The surface of PilT that this nanobody covers is mostly helical: a shallow, greasy patch of alanine, proline and aromatic side chains, edged by acidic residues on one side and by polar and basic ones on the other. The target is the bacterial twitching motility protein PilT, or possibly one domain of it. Every structure and binding effect described here was computed, not measured; plausible as they are, they remain predictions.

Target, PilT: MNIIDSSGWLEYFADGPHAPFFADAITKSNPDDIIVPTIIIYEVFKKILDEKNEDIALQVIAQLKRFHVVPFDEDIALAAAKISESYKIPMADSIIYATAKKYDAWIWTKDDDFKNLPKVKYCDTK
Starting nanobody: QVQLQQSGGGLVQAGGSLRLSCAASGRTSSIIRIGWFRQAPGKEREFVGGINFIYGTITYADSVRGRFTISRDDAKATVYLQMNSLKPEDTAVYYCATWTGKGFYSLVSSYGIWGQGTQVTVSS

The predicted pose of the binder on its target:
């Protein structure tokens, strides 16, 4: 199972220089094996809403909803709080990591906050 | 649903230019990407270039970079492929296609709705 973080989704939809790295995870997976935490829906929607407009943002969210969307529930919230305190990572990243642990999923990212954690496929952009 | 109507093409001497058009109709607001592909006789369909409507990103295959230019006219819902400095190896049937929402942008399998194809022949 795979989680693409917000930076990865934005790279993939923008056809950025690192899009092949994230496309590899998406194309090799069944749709149900791509886990989309709702915090990532928030981050992707907000970013595209800020940079473009709501119509474009909603089109991208419709593509994300073809995968396995996972809500931020109490179980994940409690796990994420412990992870944030243990690993000293931001709230959103701790929610993503807690969701990854629940589904035994790999995280695909170019975010430095994840790069030294277990089960992370890190894309070095430097 | 979306339909793609292609136009342009034809016979041109090496070093010449052509412009292909890909006009979309129907639910065009749902289109995230349009890709250009080509198929030479006896070969598999290959990526030429494409445009992403989210950020306006344009990508090219290495074999055409610097010679081909993709542009769009949003009022006409049309994407163009300007082909300059044409070579005999550019001879192929050219297709435009819409991305399905999944897969890498240069893969034939990532595209679901295809235009009818336009022959381009480059003579020496």

Residues are numbered sequentially along each chain. In the starting model, the binder's first loop placed I32 on the target's Q59 and Q63, while R33 formed a salt bridge with D15. In the second loop, N52 hydrogen-bonded to D15 and to the backbone of F13, and I54 packed on F13, I56 and V60. The third loop set W99 against Y12 and F13, and F104 against A19, P20 and A23.

The first mutant carried T57F in the second loop. T57 had packed on the target's D15, and its side chain had hydrogen-bonded to the backbone of A14. The change was computed to be favorable, and the mutant became the parent. F57 packed on A14, D15, G16 and P17, so the larger aromatic side chain probably gained by covering more surface than it lost in hydrogen bonding.

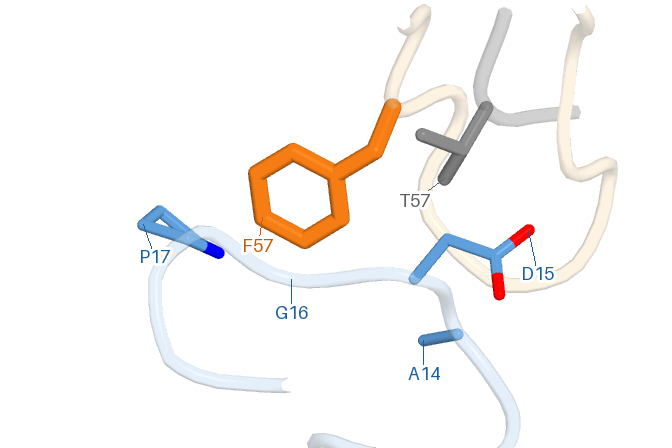
Close-up of T57F, with the old side chain gray, the new one orange and the target's A14, D15, G16 and P17 blue. These views use one predicted model apiece and draw its polar contacts as dashes; only those that persist from model to model count as bonds in the text.

The next mutant combined S30G, Y55N, G101S and Y105V. In the parent, Y55 packed on the target's A14 and E51 and hydrogen-bonded to E51, and Y105 packed on D15; S30 and G101 made only marginal contact. Predicted binding was strongly reduced, and the parent stayed. The model gave no trustworthy placement, so no new contacts can be read. Losing two aromatic side chains may have contributed, but the four changes cannot be separated.

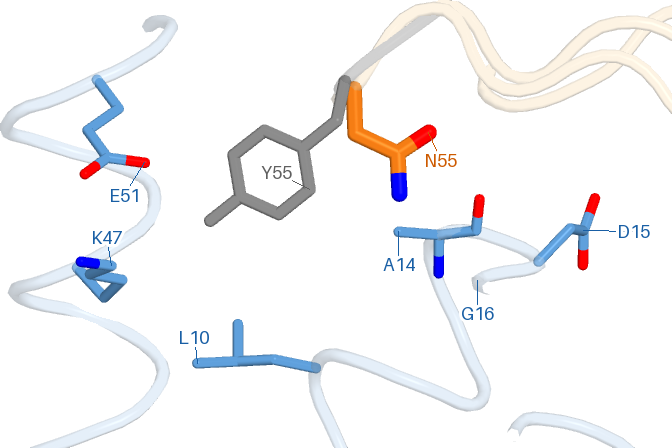
Close-up of Y55N, laid onto the parent's pose, with the target's L10, A14, D15, G16, K47 and E51.

I32W, G101F, G103S and Y105E came together next. I32 packed on the target's I56 and Q59, G103 gave a backbone hydrogen bond to Y12, and Y105 lay on D15. The combination was computed to be highly unfavorable and was dropped, again without a reliable pose. One likely problem was Y105E, which would bring a negative charge toward the acidic D15.

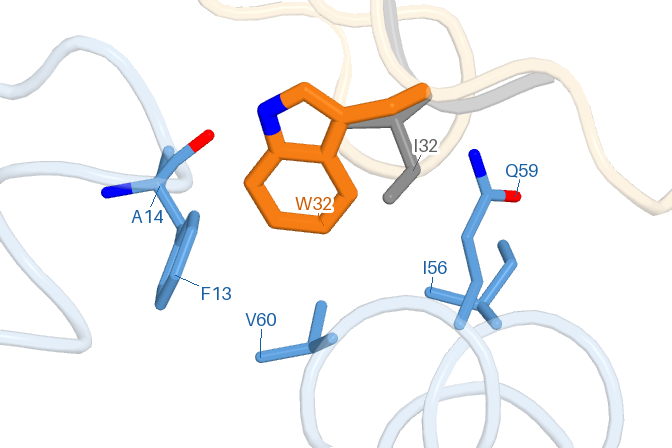
Close-up of I32W, laid onto the parent's pose, with the target's F13, A14, I56, Q59 and V60.

Another mutant joined S30N, F57L, K102R and F104W. Here F57 covered A14 through P17 of the target, F104 sat on A19, P20 and A23, and K102 packed on R66 despite their like charges. Predicted binding was much reduced, and the parent was retained. The interface could not be modelled with confidence. The bulkier tryptophan may have fitted poorly, though nothing here isolates it.

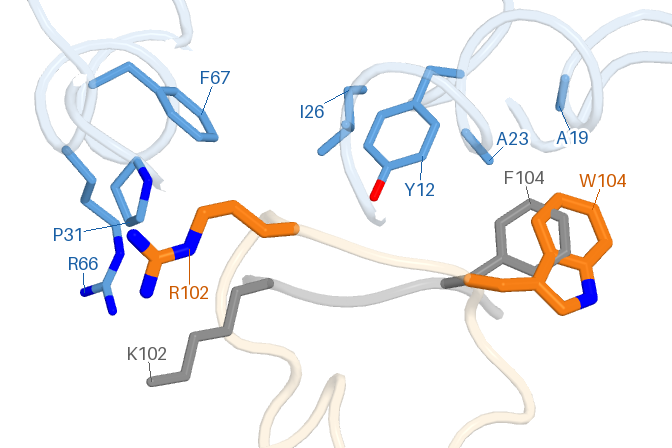
Close-up of F104W and K102R, with the target's Y12, A19, A23, I26, P31, R66 and F67.

F53Y, G101K, K102R and Y105L were then tried together. F53 made a backbone hydrogen bond to the target's K52, G101 grazed Q63 and R66, K102 packed on R66, and Y105 packed on D15. This was computed to be strongly unfavorable, so the parent did not change. The binder had no dependable position in the model. G101K would add positive charge near R66, a plausible but unproven contribution.

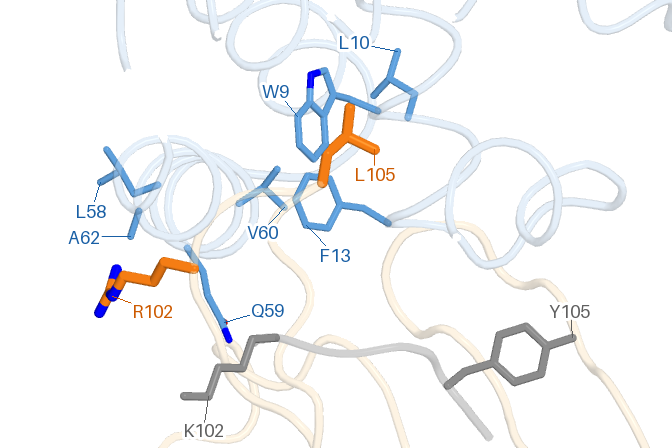
Close-up of Y105L and K102R, laid onto the parent's pose, with the target's W9, L10, F13, L58, Q59, V60 and A62.

F104K was a single change in the third loop, where the phenylalanine packed on the target's A19, P20 and A23. Predicted binding fell sharply, and the parent was kept. No secure pose emerged. In this parent, the likely cost was replacing an aromatic ring with a charged side chain over a largely nonpolar patch.

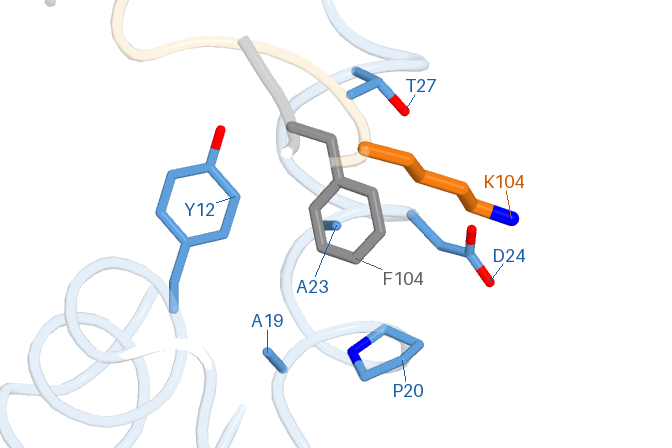
Close-up of F104K, with the target's Y12, A19, P20, A23, D24 and T27.

The following mutant brought S29R, S30Q, K102S and Y105G. S29 hydrogen-bonded to the target's D55, S30 lay lightly against D55 and Q59, K102 packed on R66, and Y105 on D15. The set was computed to be very unfavorable and was not carried forward. With the placement uncertain, only a tentative reason is possible: Y105G removed the entire side chain that had covered D15.

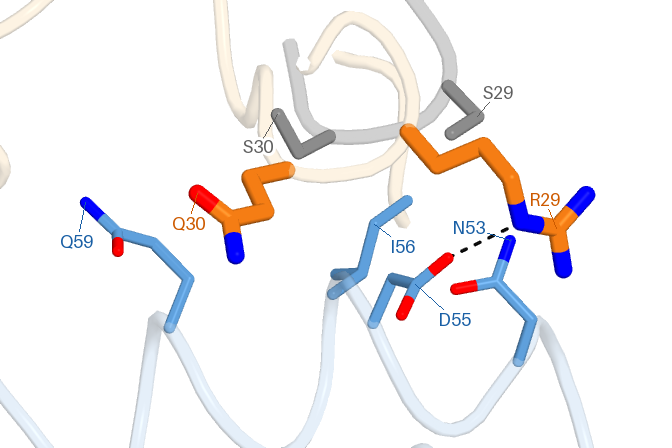
Close-up of S29R and S30Q, with the target's N53, D55, I56 and Q59.

F104L tested the third-loop position by itself, with the phenylalanine still resting on the target's A19, P20 and A23. Predicted binding was again greatly reduced, leaving the parent in place. The model lost its confident interface. Leucine is nonpolar too, but smaller and not aromatic; less coverage may have mattered, although that alone hardly accounts for so large a drop.

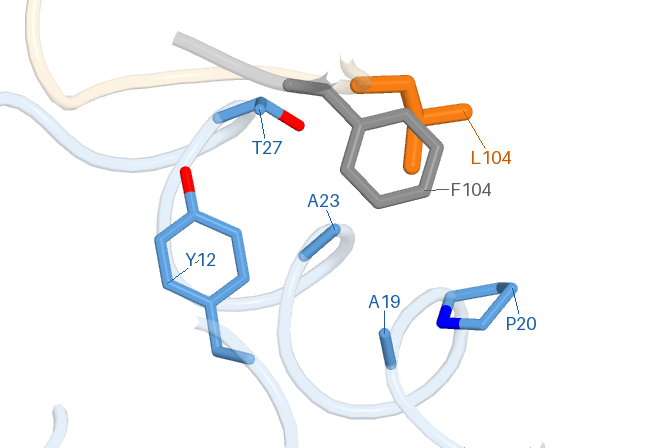
Close-up of F104L, with the target's Y12, A19, P20, A23 and T27.

I32N was another single change, this time in the first loop, where I32 packed on the target's I56 and Q59. It was computed to be highly unfavorable, and the parent stood. No pose could be trusted. A polar side chain in place of a greasy one probably weakened the packing against I56.

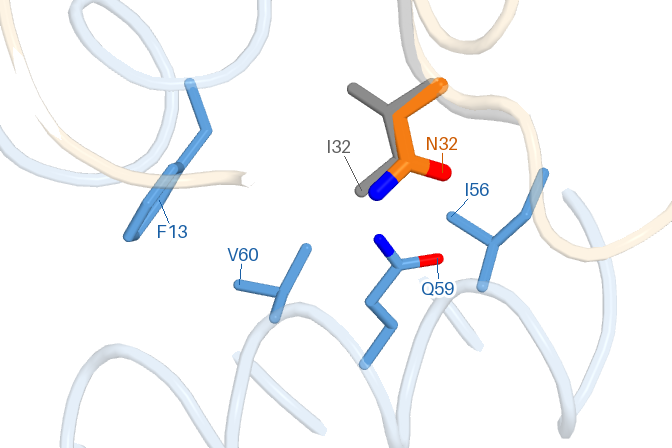
Close-up of I32N, laid onto the parent's pose, with the target's F13, I56, Q59 and V60.

S29T, S30R, I32K and F104L were combined next. S29 hydrogen-bonded to the target's D55, S30 touched the same area lightly, I32 packed on I56 and Q59, and F104 covered the alanine and proline patch. Predicted binding dropped heavily; the parent remained. The placement was unreliable. I32K put a charge where a nonpolar side chain had packed, and F104L had already failed alone in this parent.

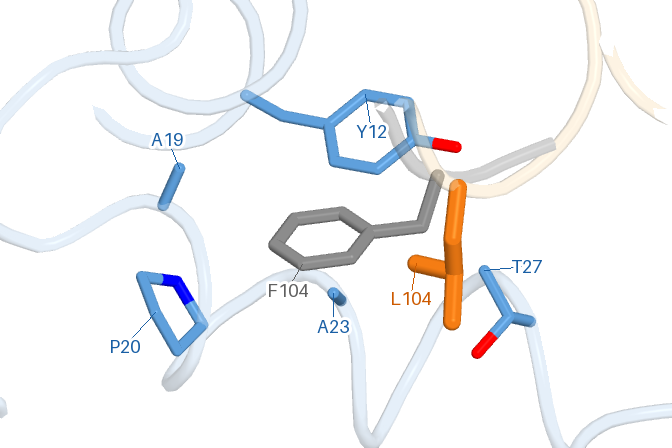
Close-up of F104L, laid onto the parent's pose, with the target's Y12, A19, P20, A23 and T27.

The next mutant held S29N, S30H, R33H and G101S. Besides the S29 bond to the target's D55 and the slight contacts of S30 and G101, the parent had a salt bridge from R33 to D15. The combination was computed to be strongly unfavorable and was set aside. It had no confident pose. Histidine is a weaker partner for an acid than arginine, so R33H is a reasonable suspect, but only that.

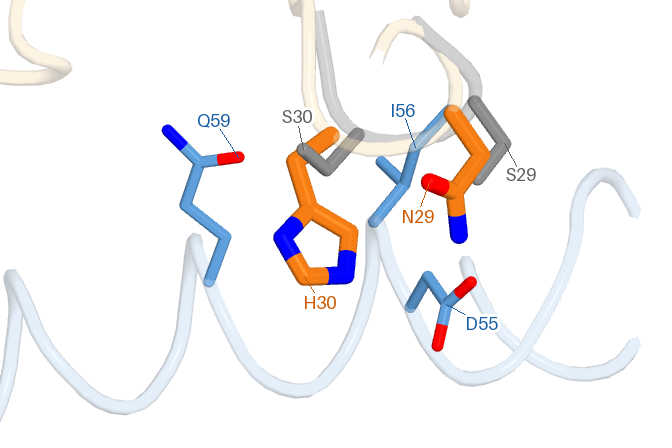
Close-up of S29N and S30H, laid onto the parent's pose, with the target's D55, I56 and Q59.

I32L, I34T, K102P and L107E came as a group. I32 packed on the target's I56 and Q59, K102 sat on R66 with like charges close together, and I34 and L107 had no steady target contact. Predicted binding was improved, and this mutant became the parent. L32 still packed on Q59, while P102 packed on F67 and gave a backbone hydrogen bond to Y12. R33 now also bonded to the backbones of Y12 and F13. Removing the like charge beside R66 may have helped, though the gain belongs to the group.

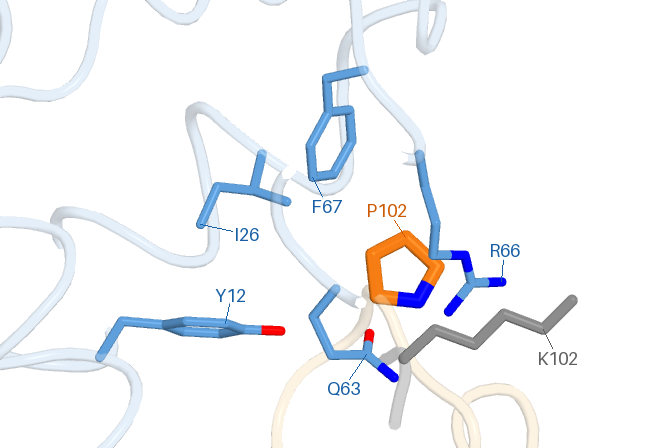
Close-up of K102P, with the target's Y12, I26, Q63, R66 and F67.

On this new parent, S29G, Y55G, F104K and Y105I were introduced. S29 only brushed the target's Q59; Y55 packed on F13 and A14 and hydrogen-bonded to E51; F104 lay on A19, P20 and A23; Y105 lay on D15. The set was computed to be favorable and was carried forward. K104 kept contact with A23 and formed a salt bridge with D24, I105 still packed on D15, and G55 barely reached A14. The new salt bridge may have offset some lost packing, but no single change can be credited.

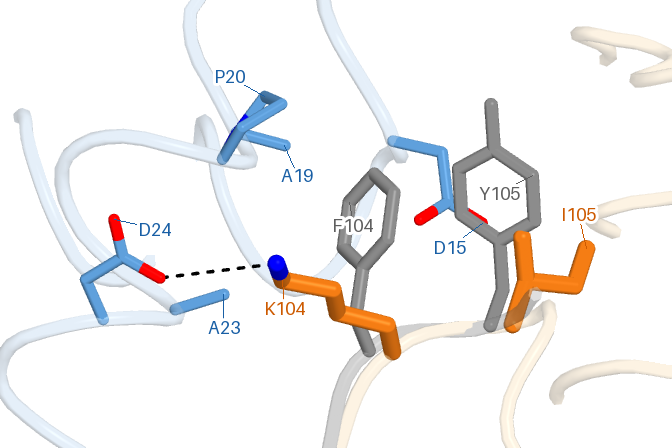
Close-up of F104K and Y105I, with the target's D15, A19, P20, A23 and D24.

F53Y then appeared alone, at a position where the phenylalanine only grazed the target's K52. Predicted binding was severely reduced, and the parent was kept. Y53 lightly touched K52 and I56, W99 gained packing on F13, and R33 lost its own. These small shifts do not explain the size of the loss.

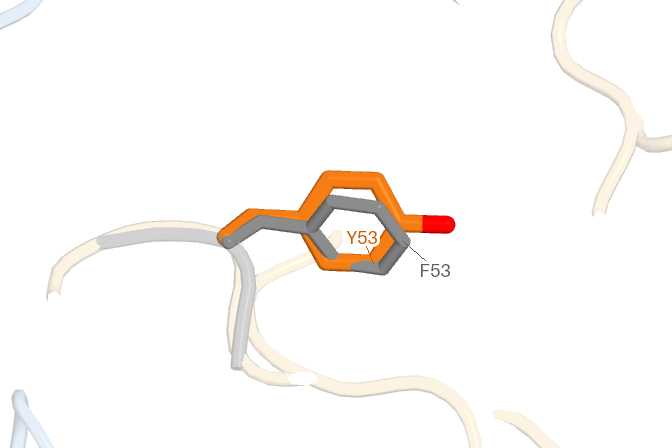
Close-up of F53Y, where no target residue is close enough to be drawn.

F57T, I58T, K104L and S106G formed the next mutant. F57 packed on the target's D15 and G16, K104 packed on A23 and paired with D24, and I58 and S106 had no steady contact. Predicted binding was improved, making this the parent. T57 barely met A14, whereas L104 packed on A19, P20 and A23. Restoring a nonpolar side chain over that patch is a plausible benefit, though the four changes remain entangled.

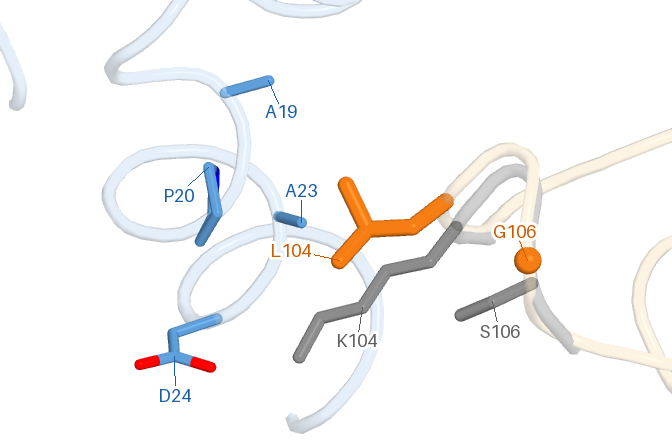
Close-up of K104L and S106G, with the target's A19, P20, A23 and D24.

S30G, I54L, G55Y and L104I were changed together. S30 packed on the target's Q59, I54 on F13 and I56, and L104 on A19, P20 and A23, while G55 scarcely touched A14. The mutant was computed to be far less favorable, and the parent was retained. Y55 packed on A14 and bonded to E51, but I104 only grazed A23 and L54 no longer packed on I56. That lost nonpolar packing may have outweighed what Y55 gained.

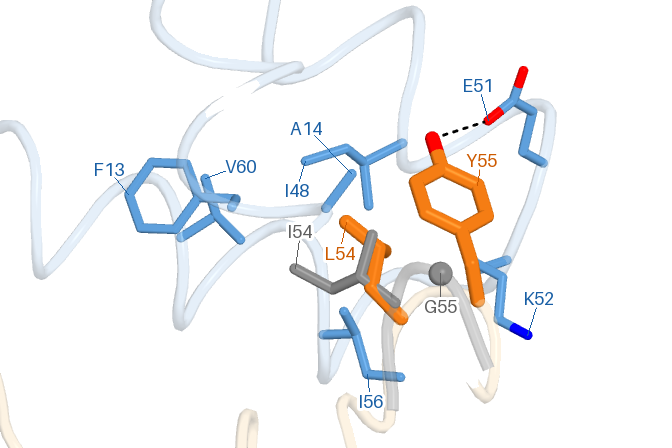
Close-up of I54L and G55Y, with the target's F13, A14, I48, E51, K52, I56 and V60.

No further mutants followed, so the best design was the parent carrying F57T, I58T, K104L and S106G on top of the earlier accepted changes. Its predicted binding was far better than that of the starting nanobody, and position 57 had returned to its original threonine.

Best design: QVQLQQSGGGLVQAGGSLRLSCAASGRTGSILRTGWFRQAPGKEREFVGGINFIGGTTTYADSVRGRFTISRDDAKATVYLQMNSLKPEDTAVYYCATWTGPGLIGEVSSYGIWGQGTQVTVSS

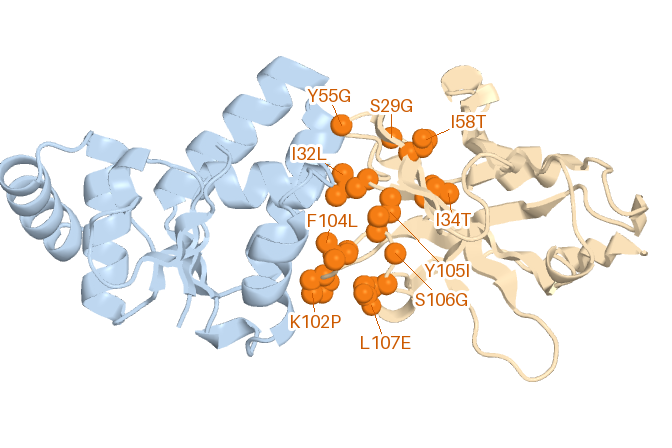
The whole final complex, with the target pale blue, the binder pale orange and the side chains that differ from the start shown as orange spheres.

What this target wants, as far as the predictions go, is a nonpolar core held in place by a few polar anchors. Binder position 32 favored isoleucine or leucine against the target's I56, Q59 and V60; asparagine failed there alone, and lysine and tryptophan failed in groups. I54 served the neighboring F13 and I56. Position 104 favored a nonpolar side chain over A19, P20 and A23, but its best choice depended on the rest of the binder: leucine failed in one parent and belonged to an improved group in another, as did lysine.

R33 and N52 supplied the polar anchors, both reaching D15 and the target backbone, and R33H appeared only in a failed group. Backbone hydrogen bonds from T100, G101 and G103 to Q63, R66 and Y12 completed the third loop, and every group that replaced either glycine failed. Position 105 was best served by a side chain that packs on D15, with tyrosine or isoleucine accepted. At 102, proline joined a successful group, while arginine, which keeps a positive charge near R66, appeared only in failures. The predictions also favor leaving F53 alone, for reasons the contacts do not reveal, and avoiding polar replacements at position 32.